Designing a minibinder against a Hymenobacteraceae response regulator

The target was a response regulator from Hymenobacteraceae, possibly a single domain of the full protein.

Target sequence: MERIKCVLVVDDDHSANFITKKIISRVDCTEEVLVALNGAEALSILQERCVAGSTKPCPQLILLDVKMPVMDGFEFLRNYEMLALEESQKPVIIMLSTSTNPKDLQQAQEFHIGEFLNKPLRVSQLEQLLEKYFNLDPTSTLQESN

Starting binder, 78 residues: LPGMSKKEKKELLQEIMEALFDPQDRSNRATEAALRAIRKVKSRRVRRRLERAVDRAAQRVELAVLAAMREAIRILSQ

In silico complex, binder last:
């Protein structure tokens, strides 16, 4: 079973990023993890990697915080839609928040995101996302390790 | 911090952050186990009350861990 190529974590909180990277490492689901500290850095990464001829893989999964300085998660989503990525390059976008506020949930419905979850992401939740969106089986891969 | 280089501070910060992850990891596993057990409760009202209690406890642990990590970063990044 293959791992995905690239996960992009978008969160201004270094402590939250540390925890999220540890969870991703525990699942061992990706070849590369990138961190952006705001929406503008995240857009810059997408503009560099998600173009024809890029030598570096386009992120396939984005873990996106709602509240950030410079460009917050919803402003990122608005600008992301303007990139008009080809369907085959579109990442699965998971929004993460410290609380599930009805206004944020309503606003998130205006965009094509995968899910809206509470922080921190747990191992079981990440495994469920990988199975649902990438058909990766979190439990069976090791049985064929010879 | 008298007598510590930037490299030494970075290495100490990494060690502290790794140690502080342990309680978060334990809390995550306990939360998952509690939610699994709660699925066995037939009463929908009781299930939701228990789920809210577990979620609140998990959030309090998360907030404490993040606060400790942020403080370590603040002190050792000066």
């Amino acid at each position: 079973m293959e791992r995905i190529k690239c996960v992009l974590v978008v969160d201004d909180d270094h402590s939250a990023n540390f925890i999220t990277k540890k969870i991703i490492s525990r699942v061992d689901c990706t070849e590369e993890v990138l961190v952006a500290l705001n929406g503008a850095e995240a857009l810059s990464i997408l503009q560099e990697r998600c173009v024809a001829g890029s030598t570096k893989p386009c992120p396939q999964l984005i873990l996106l915080d709602v509240k950030m300085p410079v460009m917050d998660g919803f402003e990122f989503l608005r600008n992301y839609e303007m990139l008009a990525l080809e369907e085959s390059q579109k990442p699965v976008i998971i929004m993460l928040s410290t609380s599930t506020n009805p206004k944020d949930l309503q606003q998130a419905q205006e965009f094509h995101i995968g899910e809206f979850l509470n922080k921190p992401l747990r191992v079981s939740q990440l495994e469920q996302l990988l199975e649902k969106y990438f058909n990766l089986d979190p439990t069976s891969t090791l049985q064929e390790s010879n | 911090l008298p007598g510590m280089s930037k490299k030494e501070k970075k290495e100490l910060l990494q060690e502290i952050m790794e140690a502080l992850f342990d309680p978060q990891d334990r809390s995550n596993r306990a939360t998952e186990a509690a939610l699994r057990a709660i699925r066995k409760v037939k009463s929908r009202r009781v299930r939701r009350r228990l789920e809210r209690a577990v979620d609140r406890a998990a959030q309090r642990v998360e907030l404490a861990v993040l606060a400790a990590m942020r403080e370590a970063i603040r002190i050792l990044s000066q």

The site on the target comprised a helical face running from His14 to Arg26, the loop residues Asp13, Thr98 and Ser99, and a loop from Lys119 to Arg122 leading into helical Val123 and Ser124. The binder met it with two helices. All structures and binding outcomes here were predicted, and none had experimental support. Each variant was made by mutating the current lead, the best binder up to that point, and was compared with it.

1. The first variant changed glutamate 62 to serine and methionine 69 to leucine, both on helix 2. Glu62 had rested against the target's Pro120, and Met69 against its Ser15, Phe18 and Ile19. The predicted outcome for engagement of the target was a large loss. No reliable binding arrangement emerged. Both replacements had less reach, which may have mattered, but their effects could not be separated.

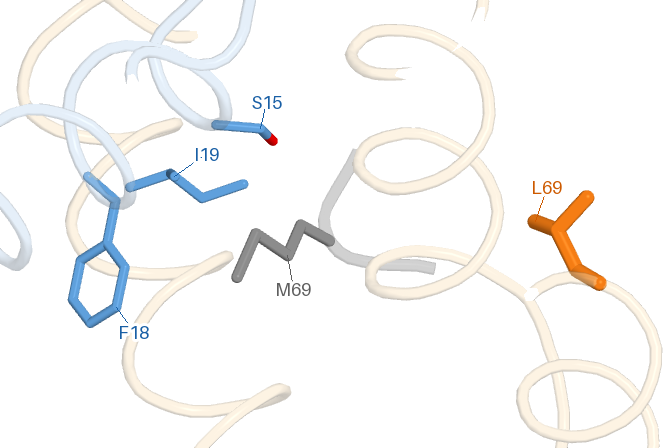
Methionine 69 to leucine, overlaid on the earlier pose near target Ser15, Phe18 and Ile19, with the old side chain gray, the new one orange and target residues blue. Here and below, any dashes link polar atoms that lie close in one sampled model; the text goes by what most predictions agree on, which may be fewer bonds.

2. Glutamate 32, on helix 1, was changed to aspartate. It had formed a salt bridge with the target's Arg122, lain against Arg122 and Ser124, and hydrogen-bonded to the serine's side chain and backbone. As I read the prediction, this was a gain for binding, and the variant became the current lead. Asp32 kept the salt bridge and side-chain hydrogen bond but gave up the other Ser124 contacts. The contacts did not explain the gain, though a shorter acid may have sacrificed less flexibility on pairing.

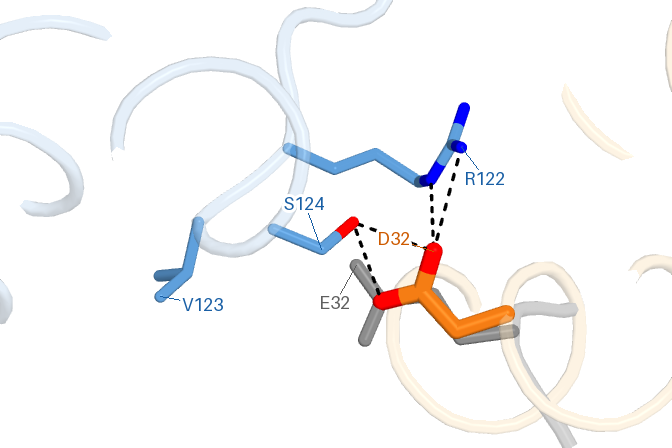
Glutamate 32 to aspartate, beside target Arg122, Val123 and Ser124.

3. Two helix 1 mutations came together, proline 23 to leucine and asparagine 28 to aspartate. The binder's Pro23 had no consistent target contact, while Asn28 touched the target's Arg122. The computed effect on binding was strongly detrimental. The complex could not be placed with confidence. Proline restricts the backbone, so its removal might have altered the binder's shape, but this variant alone could not assign the cause.

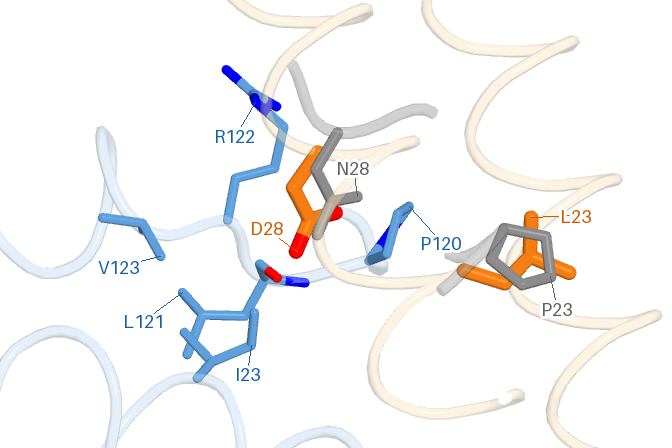
Proline 23 to leucine and asparagine 28 to aspartate, overlaid on the earlier pose near target Ile23 and Pro120 to Val123.

4. Asparagine 28 to aspartate was then made alone, at the same contact with the target's Arg122. Applied to this binder, it was predicted to be about neutral, and it was not kept. Asp28 lay against the arginine without forming a salt bridge. The previous loss therefore probably arose from replacing Pro23, or from the combination.

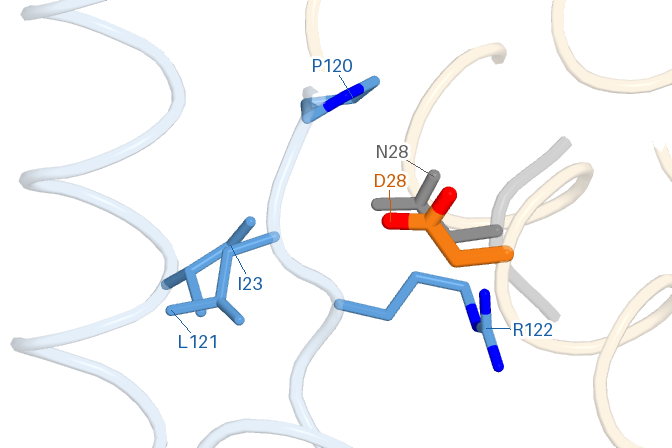
Asparagine 28 to aspartate, with target Ile23, Pro120, Leu121 and Arg122.

5. Threonine 31, another helix 1 residue resting on the target's Arg122, was changed to aspartate. This binder was a much weaker predicted hit than the current lead. Asp31 only grazed the arginine. It probably sacrificed threonine's snug fit and crowded negative charge beside the binder's Asp32, without gaining an ion pair.

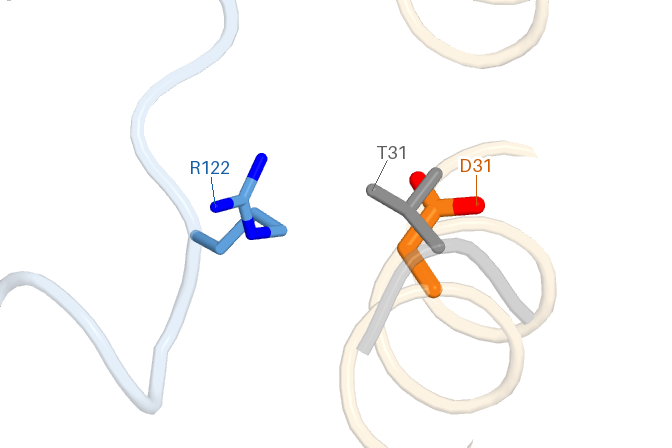
Threonine 31 to aspartate, beside target Arg122.

6. Glutamate 18 and alanine 58 were each changed to phenylalanine. Glu18, on helix 1, had touched the target's Phe18 and formed a salt bridge with its Lys22; Ala58, on helix 2, had brushed its Pro120. Once these were introduced, the modelled interaction weakened sharply. No dependable complex was obtained. Either the missing charge or excess bulk could have been responsible.

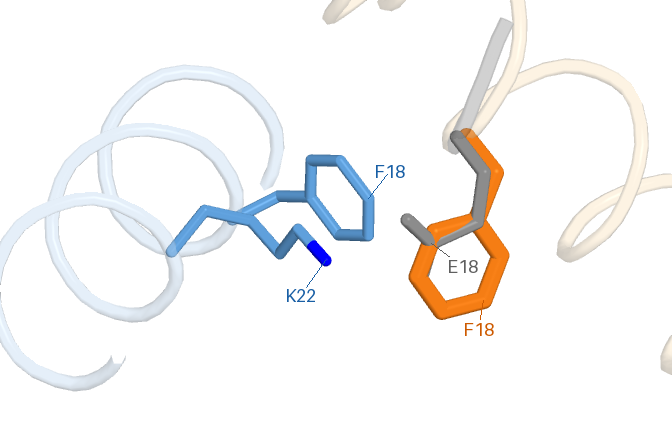
Glutamate 18 to phenylalanine, with target Phe18 and Lys22.

7. This variant changed asparagine 28 to tyrosine and glutamate 62 to methionine. In the current lead, Asn28 touched the target's Arg122, and Glu62 its Lys119 and Pro120. The computed outcome for target engagement was a heavy loss. Tyr28 lay against the target's Val123 and hydrogen-bonded to its backbone, while Met62 met its Ile19 and Pro120. Binder Pro23 and Gln24 now touched target Arg26, but Asp25 lost its salt bridge there and Thr31 left target Arg122. The large ring may have displaced helix 1, although neither mutation was isolated.

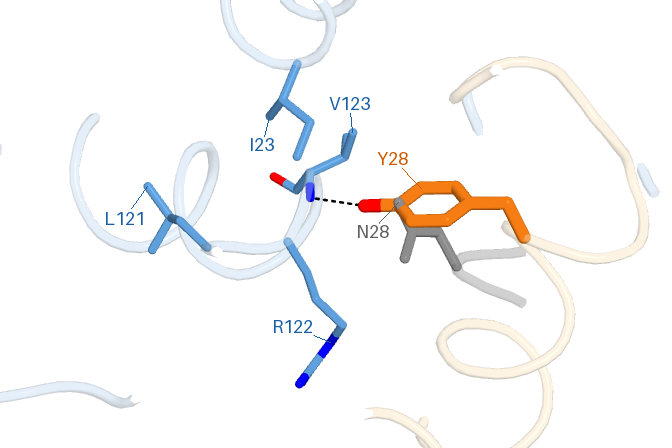
Asparagine 28 to tyrosine, with the old binder overlaid on the new pose, near target Ile23 and Leu121 to Val123.

8. Glutamate 62, lying against the target's Lys119 and Pro120, was changed to aspartate. I took the prediction as a major loss for binding. Asp62 retained only the proline contact. Since the charge was unchanged, reach was the likely problem: the shortening that helped at position 32 did not suit this site.

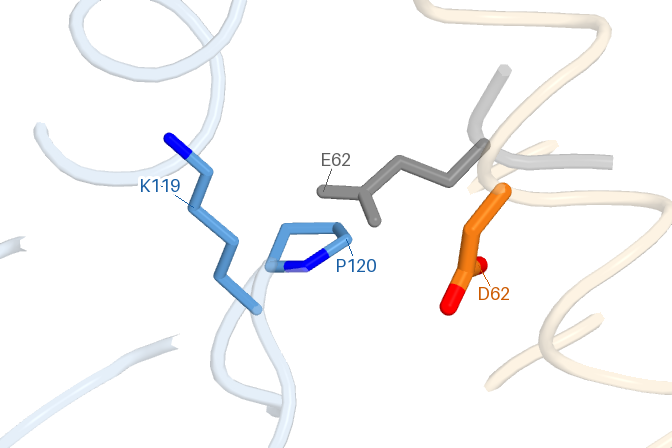
Glutamate 62 to aspartate, beside target Lys119 and Pro120.

9. Arginine 29 to glycine was paired with methionine 69 to glutamine. Arg29, on helix 1, had sat near the target's like-charged Arg26, and Met69 had covered its Ser15, Phe18 and Ile19. The predicted effect on binding was very unfavorable. Gly29 made no lasting contact, and Gln69 touched only Ser15. Any relief of repulsion was probably outweighed by lost hydrophobic contact, a helix loosened by glycine, or both.

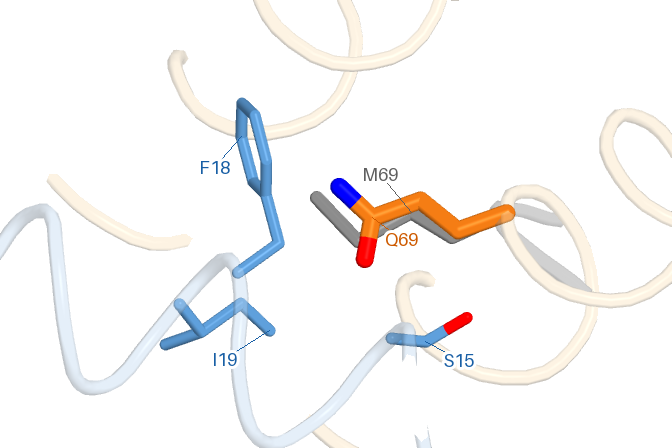
Methionine 69 to glutamine, with target Ser15, Phe18 and Ile19.

10. Aspartate 32 was returned to glutamate, and arginine 70 was changed to tyrosine. Asp32 had engaged the target's Arg122 and Ser124. Arg70, on helix 2, had formed a salt bridge with the target's Asp13 and a backbone hydrogen bond to its Ser15. The pair was predicted to be highly detrimental to binding. The binder docked differently, with Tyr70 on target Ser15, Ala16 and Ile19, and Glu32 just reaching target Leu142. Because the starting design had held the original pose with Glu32, replacing Arg70 was the likelier cause of the shift.

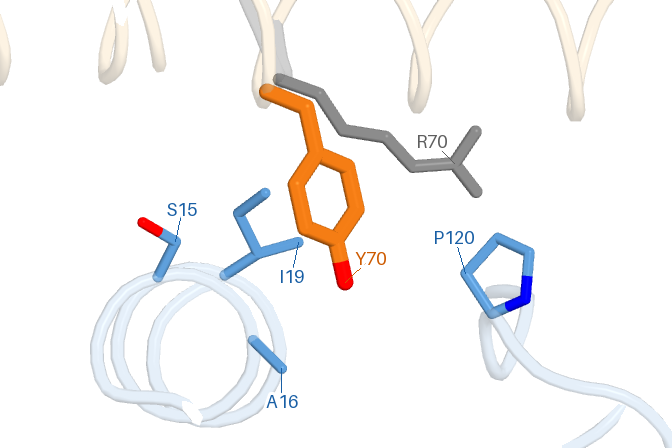
Arginine 70 to tyrosine, with the old binder overlaid on the new pose, near target Ser15, Ala16, Ile19 and Pro120.

11. Methionine 17, which lay against the target's Phe18 from helix 1, was changed to alanine. The resulting binder was a weaker computed hit than the current lead. Ala17 still touched the ring, but binder Arg70 lost its backbone hydrogen bond to target Ser15. A methyl group probably covered the aromatic surface less well than methionine had.

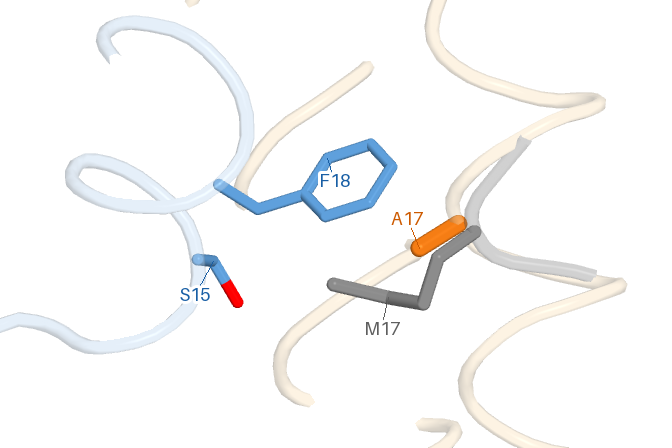
Methionine 17 to alanine, with target Ser15 and Phe18.

12. Arginine 29 to lysine was combined with methionine 69 to phenylalanine. The old residues had sat, respectively, near the target's Arg26 and on its Ser15, Phe18 and Ile19. With both in place, the predicted interaction weakened greatly. Lys29 preserved the like-charge pairing and Phe69 met the same partners, yet binder Phe21 left target Ile19, and Arg70 lost its hydrogen bond to target Ser15. The rigid ring may have wedged the surfaces apart, though it was not tested alone.

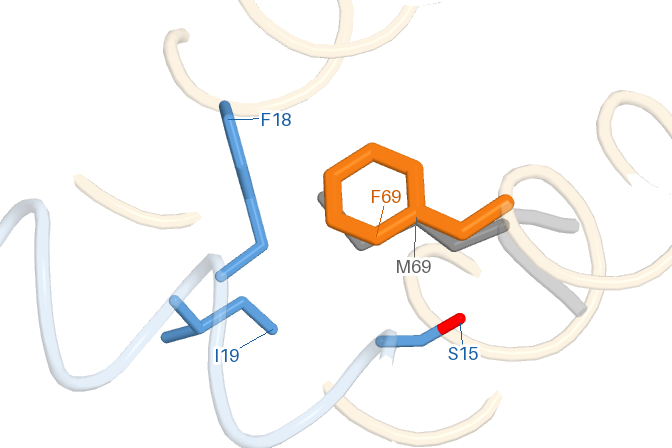
Methionine 69 to phenylalanine, with target Ser15, Phe18 and Ile19.

13. Glutamate 18 was changed to lysine and leucine 66 to tyrosine. Glu18 had touched the target's Phe18 and paired with its Lys22, while Leu66, on helix 2, had fitted against its Ser15, Ala16 and Ile19. The modelled outcome for engagement was a severe loss. No trustworthy pose was found. Charge repulsion from the new lysine and crowding by the tyrosine were both plausible causes.

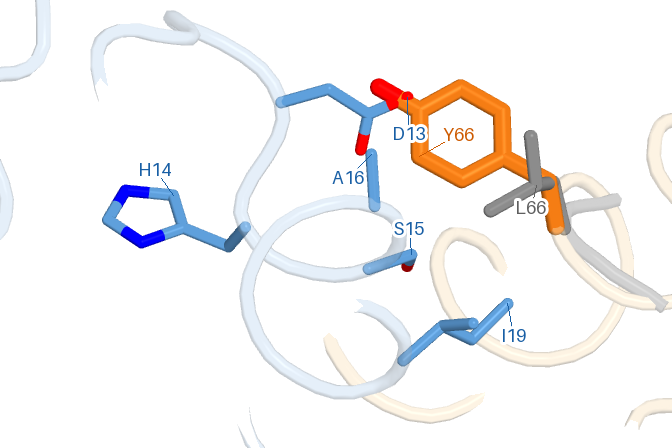
Leucine 66 to tyrosine, overlaid on the earlier pose near target Asp13 to Ala16 and Ile19.

14. Alanine 58, in only glancing contact with the target's Pro120, was changed to glycine. To my eye, the prediction showed a large loss for binding. The binder had no well-defined placement. So faint a contact hardly explained this; more likely, glycine destabilized helix 2.

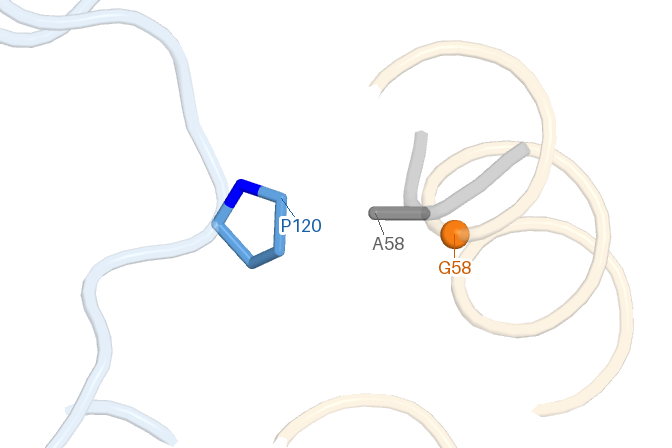
Alanine 58 to glycine, overlaid on the earlier pose beside target Pro120.

15. This variant changed aspartate 25 to leucine and glutamate 62 to tyrosine. Asp25, on helix 1, had formed a salt bridge with the target's Arg26, and Glu62 had touched its Lys119 and Pro120. The computed effect on binding was favorable, and this became the current lead, with Asp32 retained. Leu25 lay against Arg26, which binder Phe21 now also reached. Tyr62 kept the glutamate's partners and added target Ile19. Broader nonpolar contact, including along the arginine's carbon chain, probably helped, but the credit belonged to the pair.

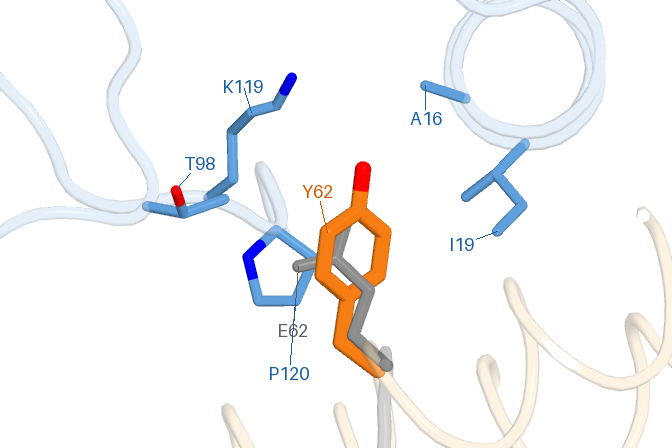
Glutamate 62 to tyrosine, with target Ala16, Ile19, Thr98, Lys119 and Pro120.

16. Phenylalanine 21, on helix 1, was changed to glutamine. Its ring had spanned the target's Ile19, Lys22, Ile23 and Arg26. In this binder, the mutation was expected to be detrimental to binding. Gln21 touched target Phe18, Ile19 and Lys22 and hydrogen-bonded to the Phe18 backbone, but lost Ile23 and Arg26. The new bond apparently could not repay the lost hydrophobic coverage.

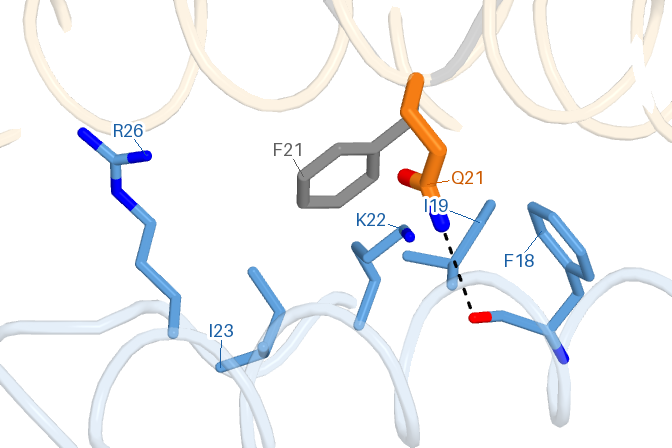
Phenylalanine 21 to glutamine, with target Phe18, Ile19, Lys22, Ile23 and Arg26.

17. Leucine 25, resting on the target's Arg26, was changed to phenylalanine. This binder was a comparable predicted hit, and the current lead stayed. Phe25 also lay on Arg26, while binder Phe21 lost contact with that arginine. The larger ring seemed to redistribute contact without adding value.

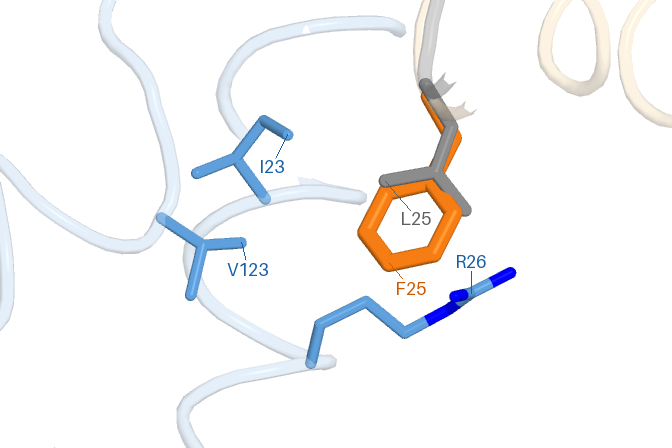
Leucine 25 to phenylalanine, with target Ile23, Arg26 and Val123.

18. Leucine 25 to tyrosine was paired with tyrosine 62 to isoleucine. Leu25 had touched the target's Arg26, and Tyr62 its Ile19, Lys119 and Pro120. Once both were introduced, the modelled interaction weakened. Tyr25 stayed on Arg26, which binder Phe21 again left, and Ile62 reached only Pro120. Since a ring at position 25 had been tolerated, the shorter residue at 62 was the likelier cause.

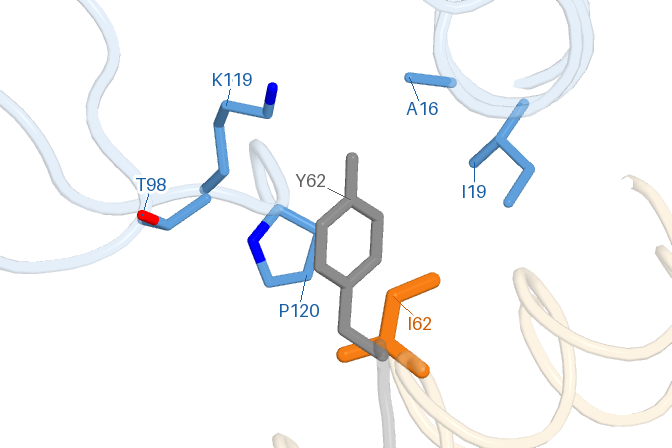
Tyrosine 62 to isoleucine, with target Ala16, Ile19, Thr98, Lys119 and Pro120.

19. Asparagine 28, against the target's Arg122, was changed to serine. The predicted outcome for engagement was essentially no change, so the current lead stood. Ser28 kept the contact, suggesting, as aspartate had, that a small polar residue sufficed here.

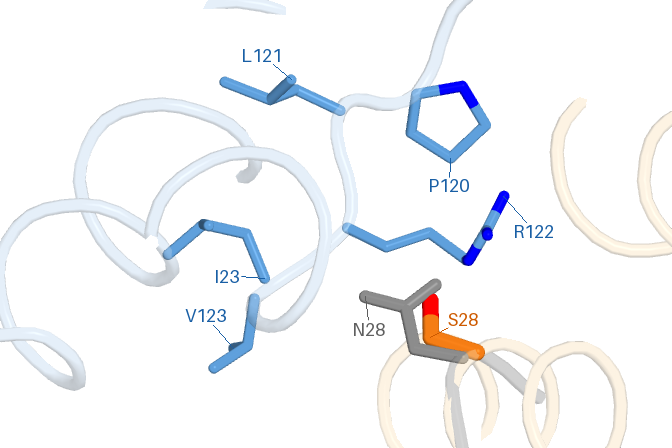
Asparagine 28 to serine, with target Ile23 and Pro120 to Val123.

The best design was variant 15, carrying aspartate 25 to leucine, glutamate 32 to aspartate and glutamate 62 to tyrosine. Its interface was modelled with confidence, and it was predicted to bind far better than the starting design.

Final binder: LPGMSKKEKKELLQEIMEALFDPQLRSNRATDAALRAIRKVKSRRVRRRLERAVDRAAQRVYLAVLAAMREAIRILSQ

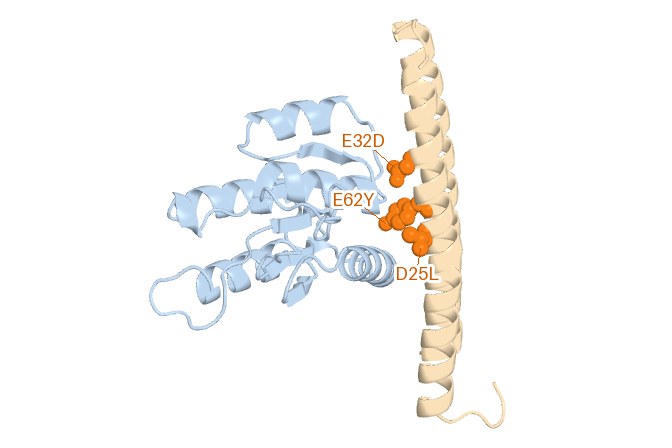
The whole final complex, with the target pale blue, the binder pale orange and the side chains that differ from the start as orange spheres.

The predictions favored a hydrophobic center on the target's helical face: binder Met17 on target Phe18, Phe21 across Ile19 to Arg26, Leu66 on Ser15 and Ala16, and flexible Met69 on Ser15, Phe18 and Ile19. Binder position 25 accepted leucine or phenylalanine against target Arg26. Position 62 appeared to need reach, with tyrosine linking the target's Ile19 to its Lys119 and Pro120.

Around this center, the favored design paired binder Asp32 with target Arg122 and Ser124, Glu18 with target Lys22, and Arg70 with target Asp13, while Gln59 hydrogen-bonded to the target's Thr98 backbone. Beside the target's Arg122, the binder did well with threonine at 31 and a small polar residue at 28.

The predictions argued most directly against alanine at binder position 17, glutamine at 21, aspartate at 31 or 62, and glycine at 58. Replacing the binder's Glu18, Pro23, Leu66, Met69 or Arg70 was also disfavored, though each was changed only alongside another mutation.